Minibinder variants against bacterial holo-[acyl-carrier-protein] synthase

The target was bacterial holo-[acyl-carrier-protein] synthase.

Target sequence: MISGTGIDIVEIDRIRESIEKNERFKSLVFSAEEIEYCEKQGAAYQSYAARFAAKEALFKALGTGWRGKLAFSEVSVENDQWGKPIIRLSGDTLKTVEALGSTNIHLSISHARAYATAVVIIEKLSQG

Starting binder sequence: SKEEFERYVRKLLKIFEKDPEGGAIEILFVFAEVEDPEMFEKLKEAYIAIRTGDFDRLDELLQ

Modelled complex:
């Protein structure tokens, strides 16, 4: 059963300007794993913007949005064995999702020249 | 300091006044300026209080 959905779109230039203006913004928002990945990409700011959008989409899908906005680095967009982007959670954000019961979190990312967007679907698993 | 904390809280309140959704990027910029970990955590509680409308909690934090 779907228990939540969220979508976000962000201007890549806003993320670029934020990172360039204050290096602490980067470490505040992104996990070390995300930074390492994005810095290896030829279009690093596309990758950063997509991850920012994914975090916002997750917080919207949770329906409590506000609790997670300052815990952006607790939401890490990483890759599974097939290279598909997935969400890994830590800290209080993980505890919030665990309180919902058994869940699957689905992520889809897309971008164009000026924008990145992400969709998150939270699937609640059946009780046994 | 107490005065420094109040200054950051006023910055957050101005962001919410201009943008009812709270402008995530602008809020994260305020937090990026805070280097003191104790101040950072206290400001995080203030942000939550403002966003949820818990003004009793906000008053406690501003004491």
């Amino acid at each position: 059963m779907i228990s939540g959905t969220g979508i976000d779109i962000v201007e890549i230039d806003r993320i670029r300007e934020s990172i360039e203006k204050n290096e602490r913004f980067k470490s505040l928002v992104f996990s070390a794993e995300e930074i390492e990945y994005c810095e290896k990409q030829g279009a690093a700011y596309q990758s950063y913007a997509a991850r920012f959008a994914a975090k916002e989409a997750l917080f919207k899908a949770l329906g409590t949005g506000w609790r997670g906005k300052l815990a952006f680095s607790e939401v890490s967009v990483e890759n599974d064995q097939w290279g598909k982007p997935i969400i890994r959670l830590s800290g209080d954000t993980l505890k919030t999702v665990e309180a919902l019961g058994s869940t699957n979190i689905h992520l889809s990312i897309s971008h164009a020249r000026a924008y990145a967007t992400a969709v998150v679907i939270i699937e609640k698993l059946s009780q046994g | 300091s107490k005065e420094e904390f109040e200054r950051y809280v006023r910055k957050l309140l101005k962001i919410f006044e201009k943008d009812p959704e709270g402008g995530a990027i602008e809020i994260l910029f305020v937090f990026a300026e805070v280097e003191d970990p104790e101040m950072f955590e206290k400001l995080k509680e203030a942000y939550i209080a403002i966003r949820t409308g818990d003004f009793d909690r906000l008053d406690e934090l501003l004491q």

All structures and binding outcomes described here were predicted by computation, and none was measured.

1. The first design carried A32F in helix 2 of the binder, where alanine lay against target R24 and F25 and made a backbone hydrogen bond to R24. Predicted binding was much weaker than for the starting design, which remained the current lead. The complex could not be modelled reliably, possibly because this close approach left no room for an aromatic ring.

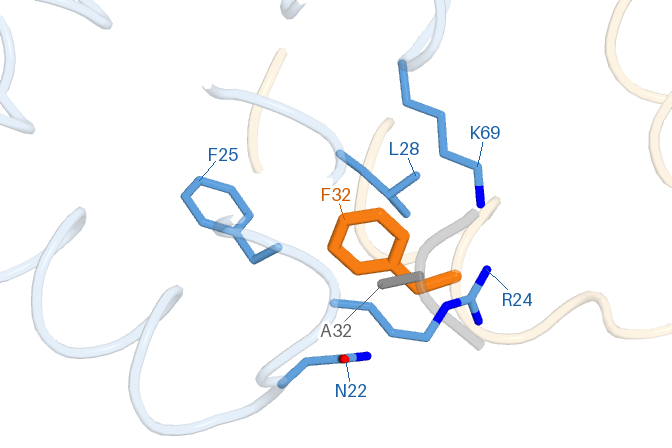
A32F near target R24 and F25, with the old side chain in gray, the new one in orange and target residues in blue. The close-ups each come from a single predicted structure, whose polar contacts are dashed; the discussion ignores those that don't recur across predictions.

2. R51Q replaced a helix 3 arginine that rested on target W66, close to target K69. The mutation was predicted to strengthen binding, and this design became the current lead. Glutamine only grazed target W66 and R67, so the gain probably came from removing a positive charge beside the lysine.

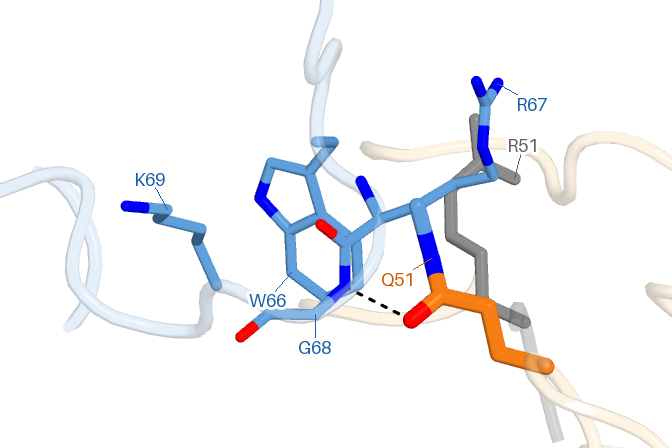
R51Q beside target W66, R67 and K69.

3. L28V shortened a helix 2 leucine that sat among target F25, L28, V29, F52 and F72. It was expected to hurt binding and was not kept. Valine no longer reached target F52, and binder A32 lost its backbone hydrogen bond to target N22 and its contact with target F25. The smaller side chain apparently filled this hydrophobic pocket less well.

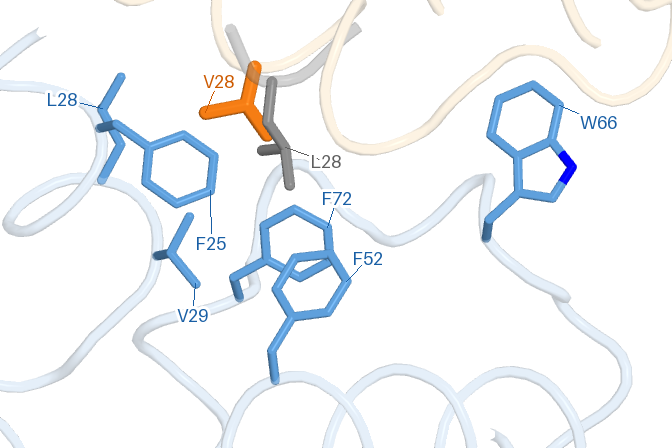
L28V among target F25, L28, V29, F52 and F72.

4. L28K exchanged the same pocket-filling leucine for lysine. Predicted binding was far weaker than for the current lead. No dependable bound arrangement emerged, consistent with the cost of burying a charge among nonpolar side chains.

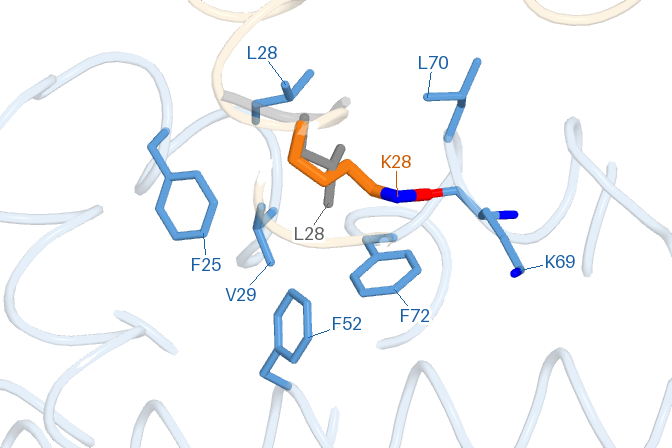
L28K with target F25, V29, F52 and F72.

5. F29E altered a helix 2 phenylalanine that touched target S18, K21, N22 and F25. The mutation was predicted to be strongly beneficial and joined R51Q in the current lead. Glutamate formed a salt bridge with target R14 and a hydrogen bond to target S18 while still contacting S18 and F25. Binder Y47 also gained a hydrogen bond to the backbone of target W66. A carboxylate probably suited this largely polar, basic patch better than a hydrophobic ring.

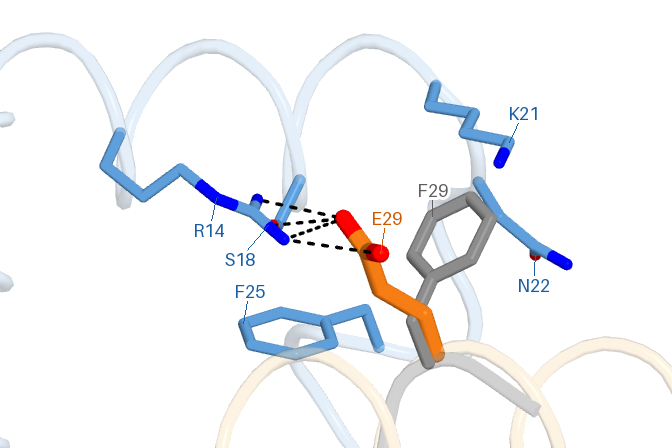
F29E with target R14, S18, K21, N22 and F25.

6. I48E changed a helix 3 residue that had no consistent contact with the target. The predicted effect was neutral, and the current lead was retained. Glutamate touched target G68, while binder Y47 lost its hydrogen bond to target W66, changes that may have offset each other.

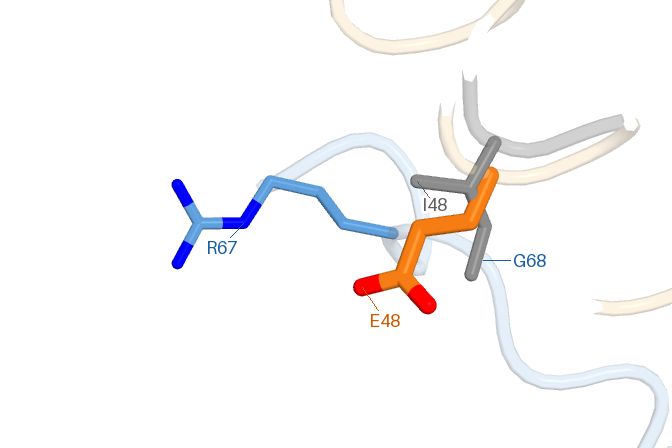
I48E near target R67 and G68.

7. E33W/Q51D changed binder E33, which grazed target N22 from helix 2, and binder Q51, which in the current lead lay on target W66 and hydrogen-bonded to its backbone. Predicted binding was essentially unchanged, and neither mutation was kept. Tryptophan settled against target N22, whereas aspartate kept only a marginal contact with target W66. Their separate effects were not resolved.

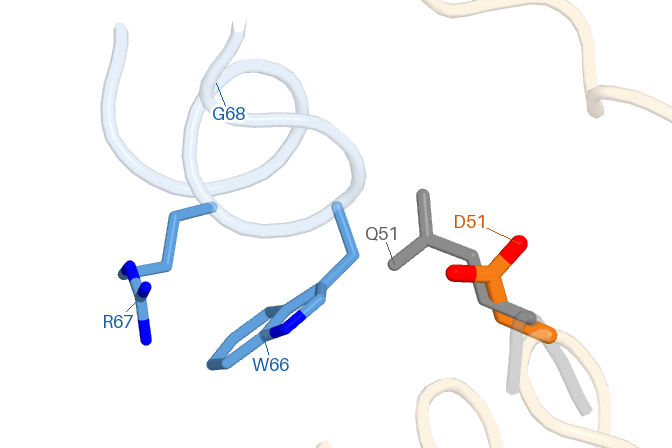
Q51D beside target W66, R67 and G68.

8. E33Y, on its own, replaced the glutamate that lightly touched target N22. It was predicted to be harmless but gave no advantage over the current lead. Tyrosine rested on target N22 as tryptophan had, suggesting that extra contact at this edge was worth little.

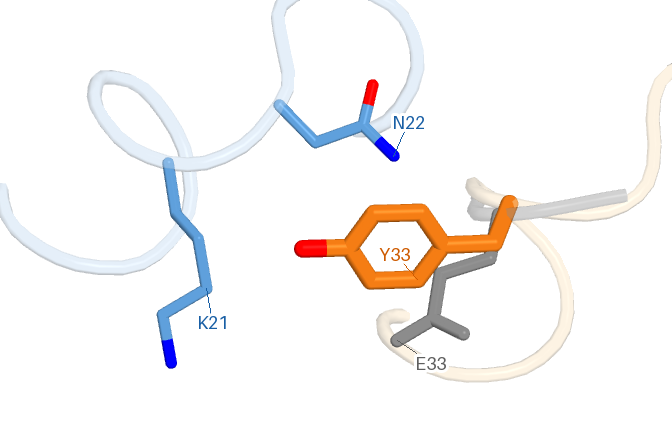
E33Y near target K21 and N22.

9. A32L enlarged the alanine that lay against target R24 and F25, with backbone hydrogen bonds to target N22 and R24. The mutation was predicted to be highly deleterious and was dropped. Leucine reached target L28 as well, but the hydrogen bond to N22 disappeared. Binder I25 and E29 also lost their packing against target F25, and E29 against target S18. As with phenylalanine, the added bulk probably kept helix 2 from seating closely.

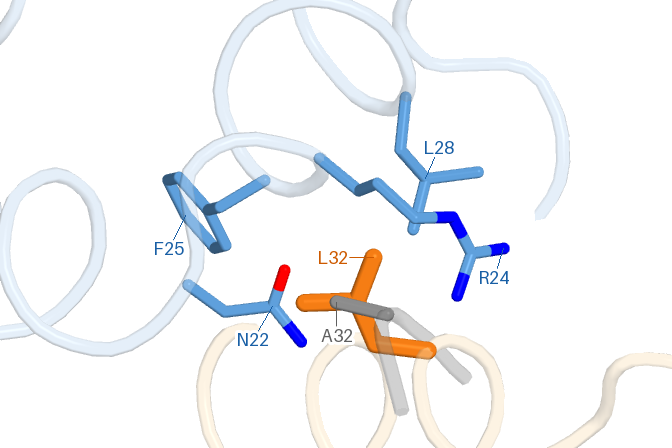
A32L with target N22, R24, F25 and L28.

10. I25E/Q51D replaced a helix 2 isoleucine that contacted target R14, I15, F25 and F52, along with the glutamine on target W66. Predicted binding was weaker, and the current lead stood. Binder E25 still touched target R14 and F52 but lost the other two and came close to the acidic target E56. Binder D51 only brushed target R67, and binder E29 gained a salt bridge with target K21. Because Q51D had appeared in a neutral design, lost packing and charge repulsion at position 25 were the likelier cause, although I25E was not tested alone.

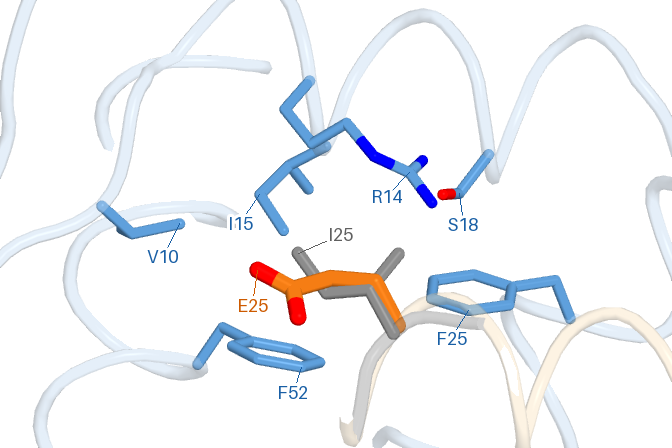
I25E among target R14, I15, F25 and F52.

11. L28N/Q51A changed both the leucine in the target's hydrophobic pocket and the glutamine bonded to target W66. The pair was expected to hurt binding severely and was not carried forward. The binder could not be placed with confidence. Given the results with valine and lysine, a short, polar asparagine in the pocket was the more plausible cause.

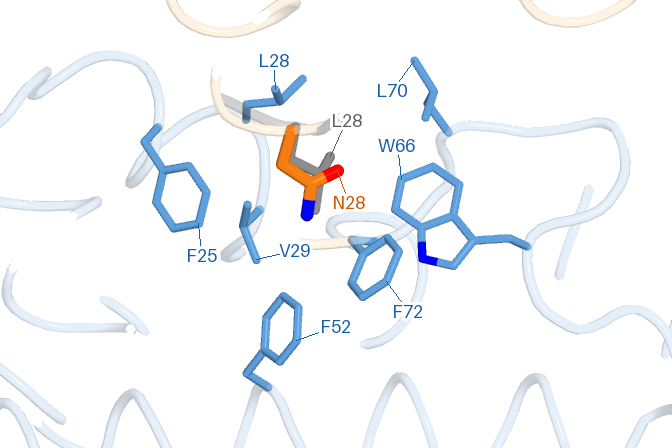
L28N, laid onto the earlier design's pose, with target F25, L28, V29, F52 and F72.

12. Q51I put a branched hydrophobic residue in place of the glutamine on target W66. Predicted binding stayed level with the current lead, which was kept. Isoleucine lay against target R67 instead, and binder Y47 lost its hydrogen bond to target W66. Position 51 therefore did not seem to need glutamine's polar group.

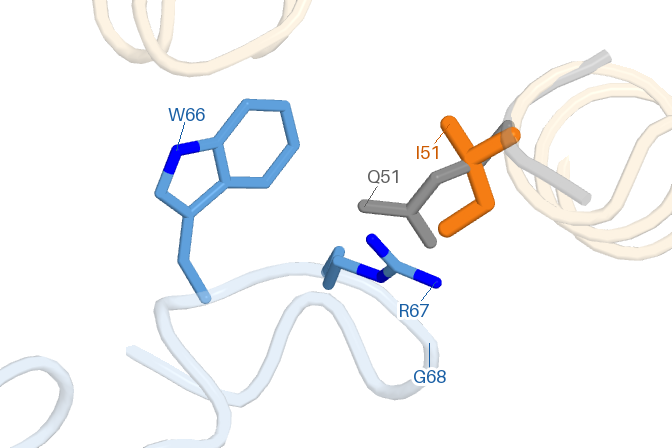
Q51I beside target W66, R67 and G68.

13. Y8F removed the hydroxyl from a helix 1 tyrosine with no persistent target contact. The mutation was predicted to be neutral and was not retained. Phenylalanine also stayed clear of the target, which probably explained the result.

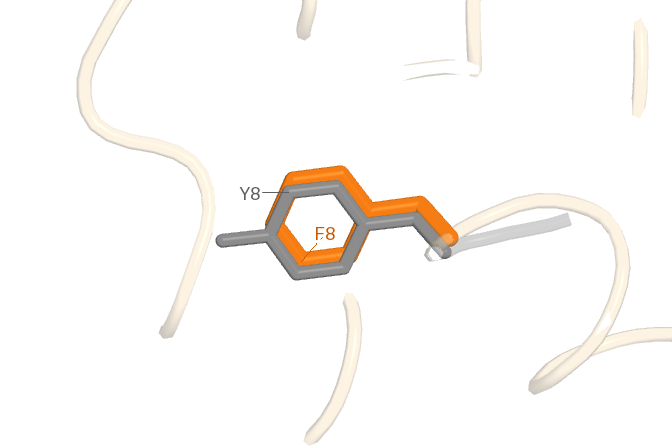
Y8F, with no target residue close enough to be drawn.

14. E26N replaced a helix 2 glutamate that formed a salt bridge with target R14. It was expected neither to help nor to hurt, leaving the current lead in place. Asparagine hydrogen-bonded to the same arginine, perhaps compensating for the lost ion pair. Elsewhere, binder F31 shifted from target L70 to W66, and binder Y47 lost its hydrogen bond to that tryptophan's backbone.

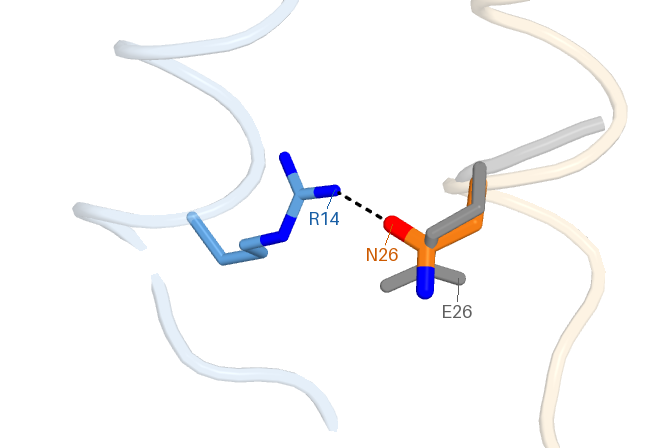
E26N beside target R14.

15. G23D/Q51A changed a glycine in the loop before helix 2, which had no stable target contact, and the glutamine on target W66. Predicted binding was stronger, and this design, which retained F29E, became the current lead. Binder D23 formed a salt bridge with target R14, while binder E26 and E29 lost theirs. Alanine stayed against target W66, now joined by binder T52, and binder I27 gained contact with target K69. The new ion pair, closer packing around a smaller residue, or both may have contributed, as neither mutation was tested alone.

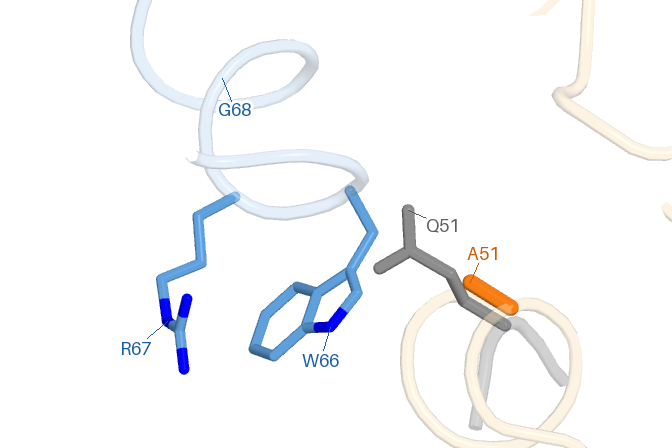
Q51A beside target W66, R67 and G68.

16. V34A/K44E altered a loop valine whose backbone hydrogen-bonded to target R24 and a helix 3 lysine that leaned on target L70. Together they were predicted to be neutral and were not adopted. Alanine preserved the hydrogen bond, as expected for a main-chain interaction. Glutamate scarcely reached target L70, suggesting that the lysine's contact was dispensable.

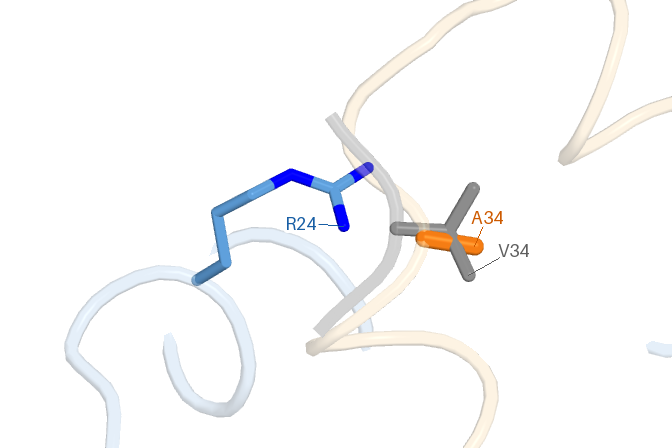
V34A near target R24.

17. D23E/L28W lengthened the aspartate paired with target R14 and enlarged the leucine in the hydrophobic pocket. The combination was predicted to weaken binding and was set aside. Binder E23 made no lasting target contact. Tryptophan lost target F52 but reached target K69 and L70, hydrogen-bonding to the K69 backbone. Among other shifts, binder E29 regained its salt bridge with target R14, and binder I27 left target K69. A poorer pocket fit or the lost ion pair at position 23 could each have been responsible.

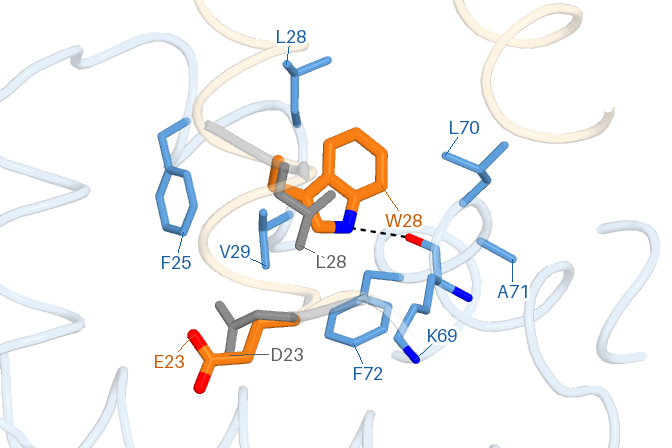
L28W and D23E, with target F25, V29, K69, L70 and F72.

18. Y47L replaced a helix 3 tyrosine that lay against target W66 and L70 and hydrogen-bonded to the W66 backbone. Predicted binding changed little, and the current lead was kept. Leucine lost the hydrogen bond but held both packing contacts, which appeared sufficient. Binder F16, E21 and A24 gained contacts with target W66, while binder E21, A24 and I27 lost theirs with target K69.

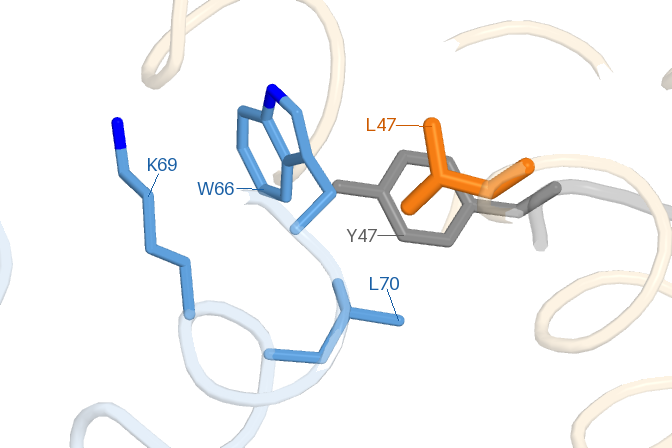
Y47L with target W66, K69 and L70.

Design 15 was the best overall, differing from the start by G23D/F29E/R51A. Its interface was modelled with confidence, and its predicted binding was much stronger than that of the starting design.

Final binder sequence: SKEEFERYVRKLLKIFEKDPEGDAIEILEVFAEVEDPEMFEKLKEAYIAIATGDFDRLDELLQ

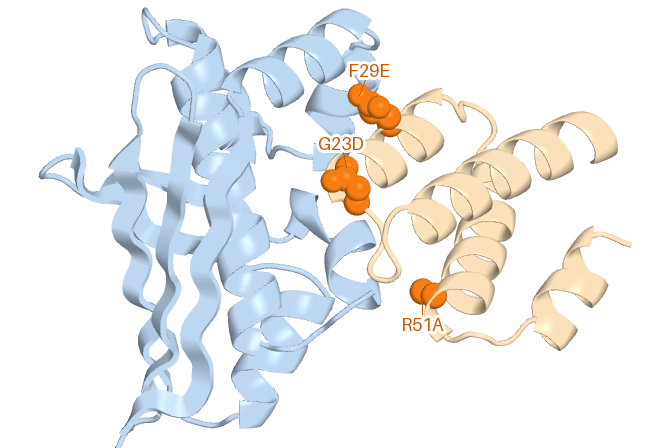
The final complex, with the target in pale blue, the binder in pale orange and side chains that differ from the start as orange spheres.

Against this target, the predictions favored a closely fitted hydrophobic face on binder helix 2. That meant leucine at position 28 in the pocket formed by target F25, L28, V29, F52 and F72, a small alanine at 32 against target R24 and F25, and probably isoleucine at 25. Beside this core they favored glutamate at binder position 29, near target R14 and S18. Position 51, near target W66 and K69, did better without arginine, and best as alanine combined with aspartate at 23, which paired with target R14. The changes tried at binder positions 8, 26, 33, 34, 44, 47 and 48 made little predicted difference. The predictions disfavored bulk at 32 and valine or lysine at 28 and, on the less certain evidence of double mutants, asparagine or tryptophan at 28 and an acid at 25 near target E56.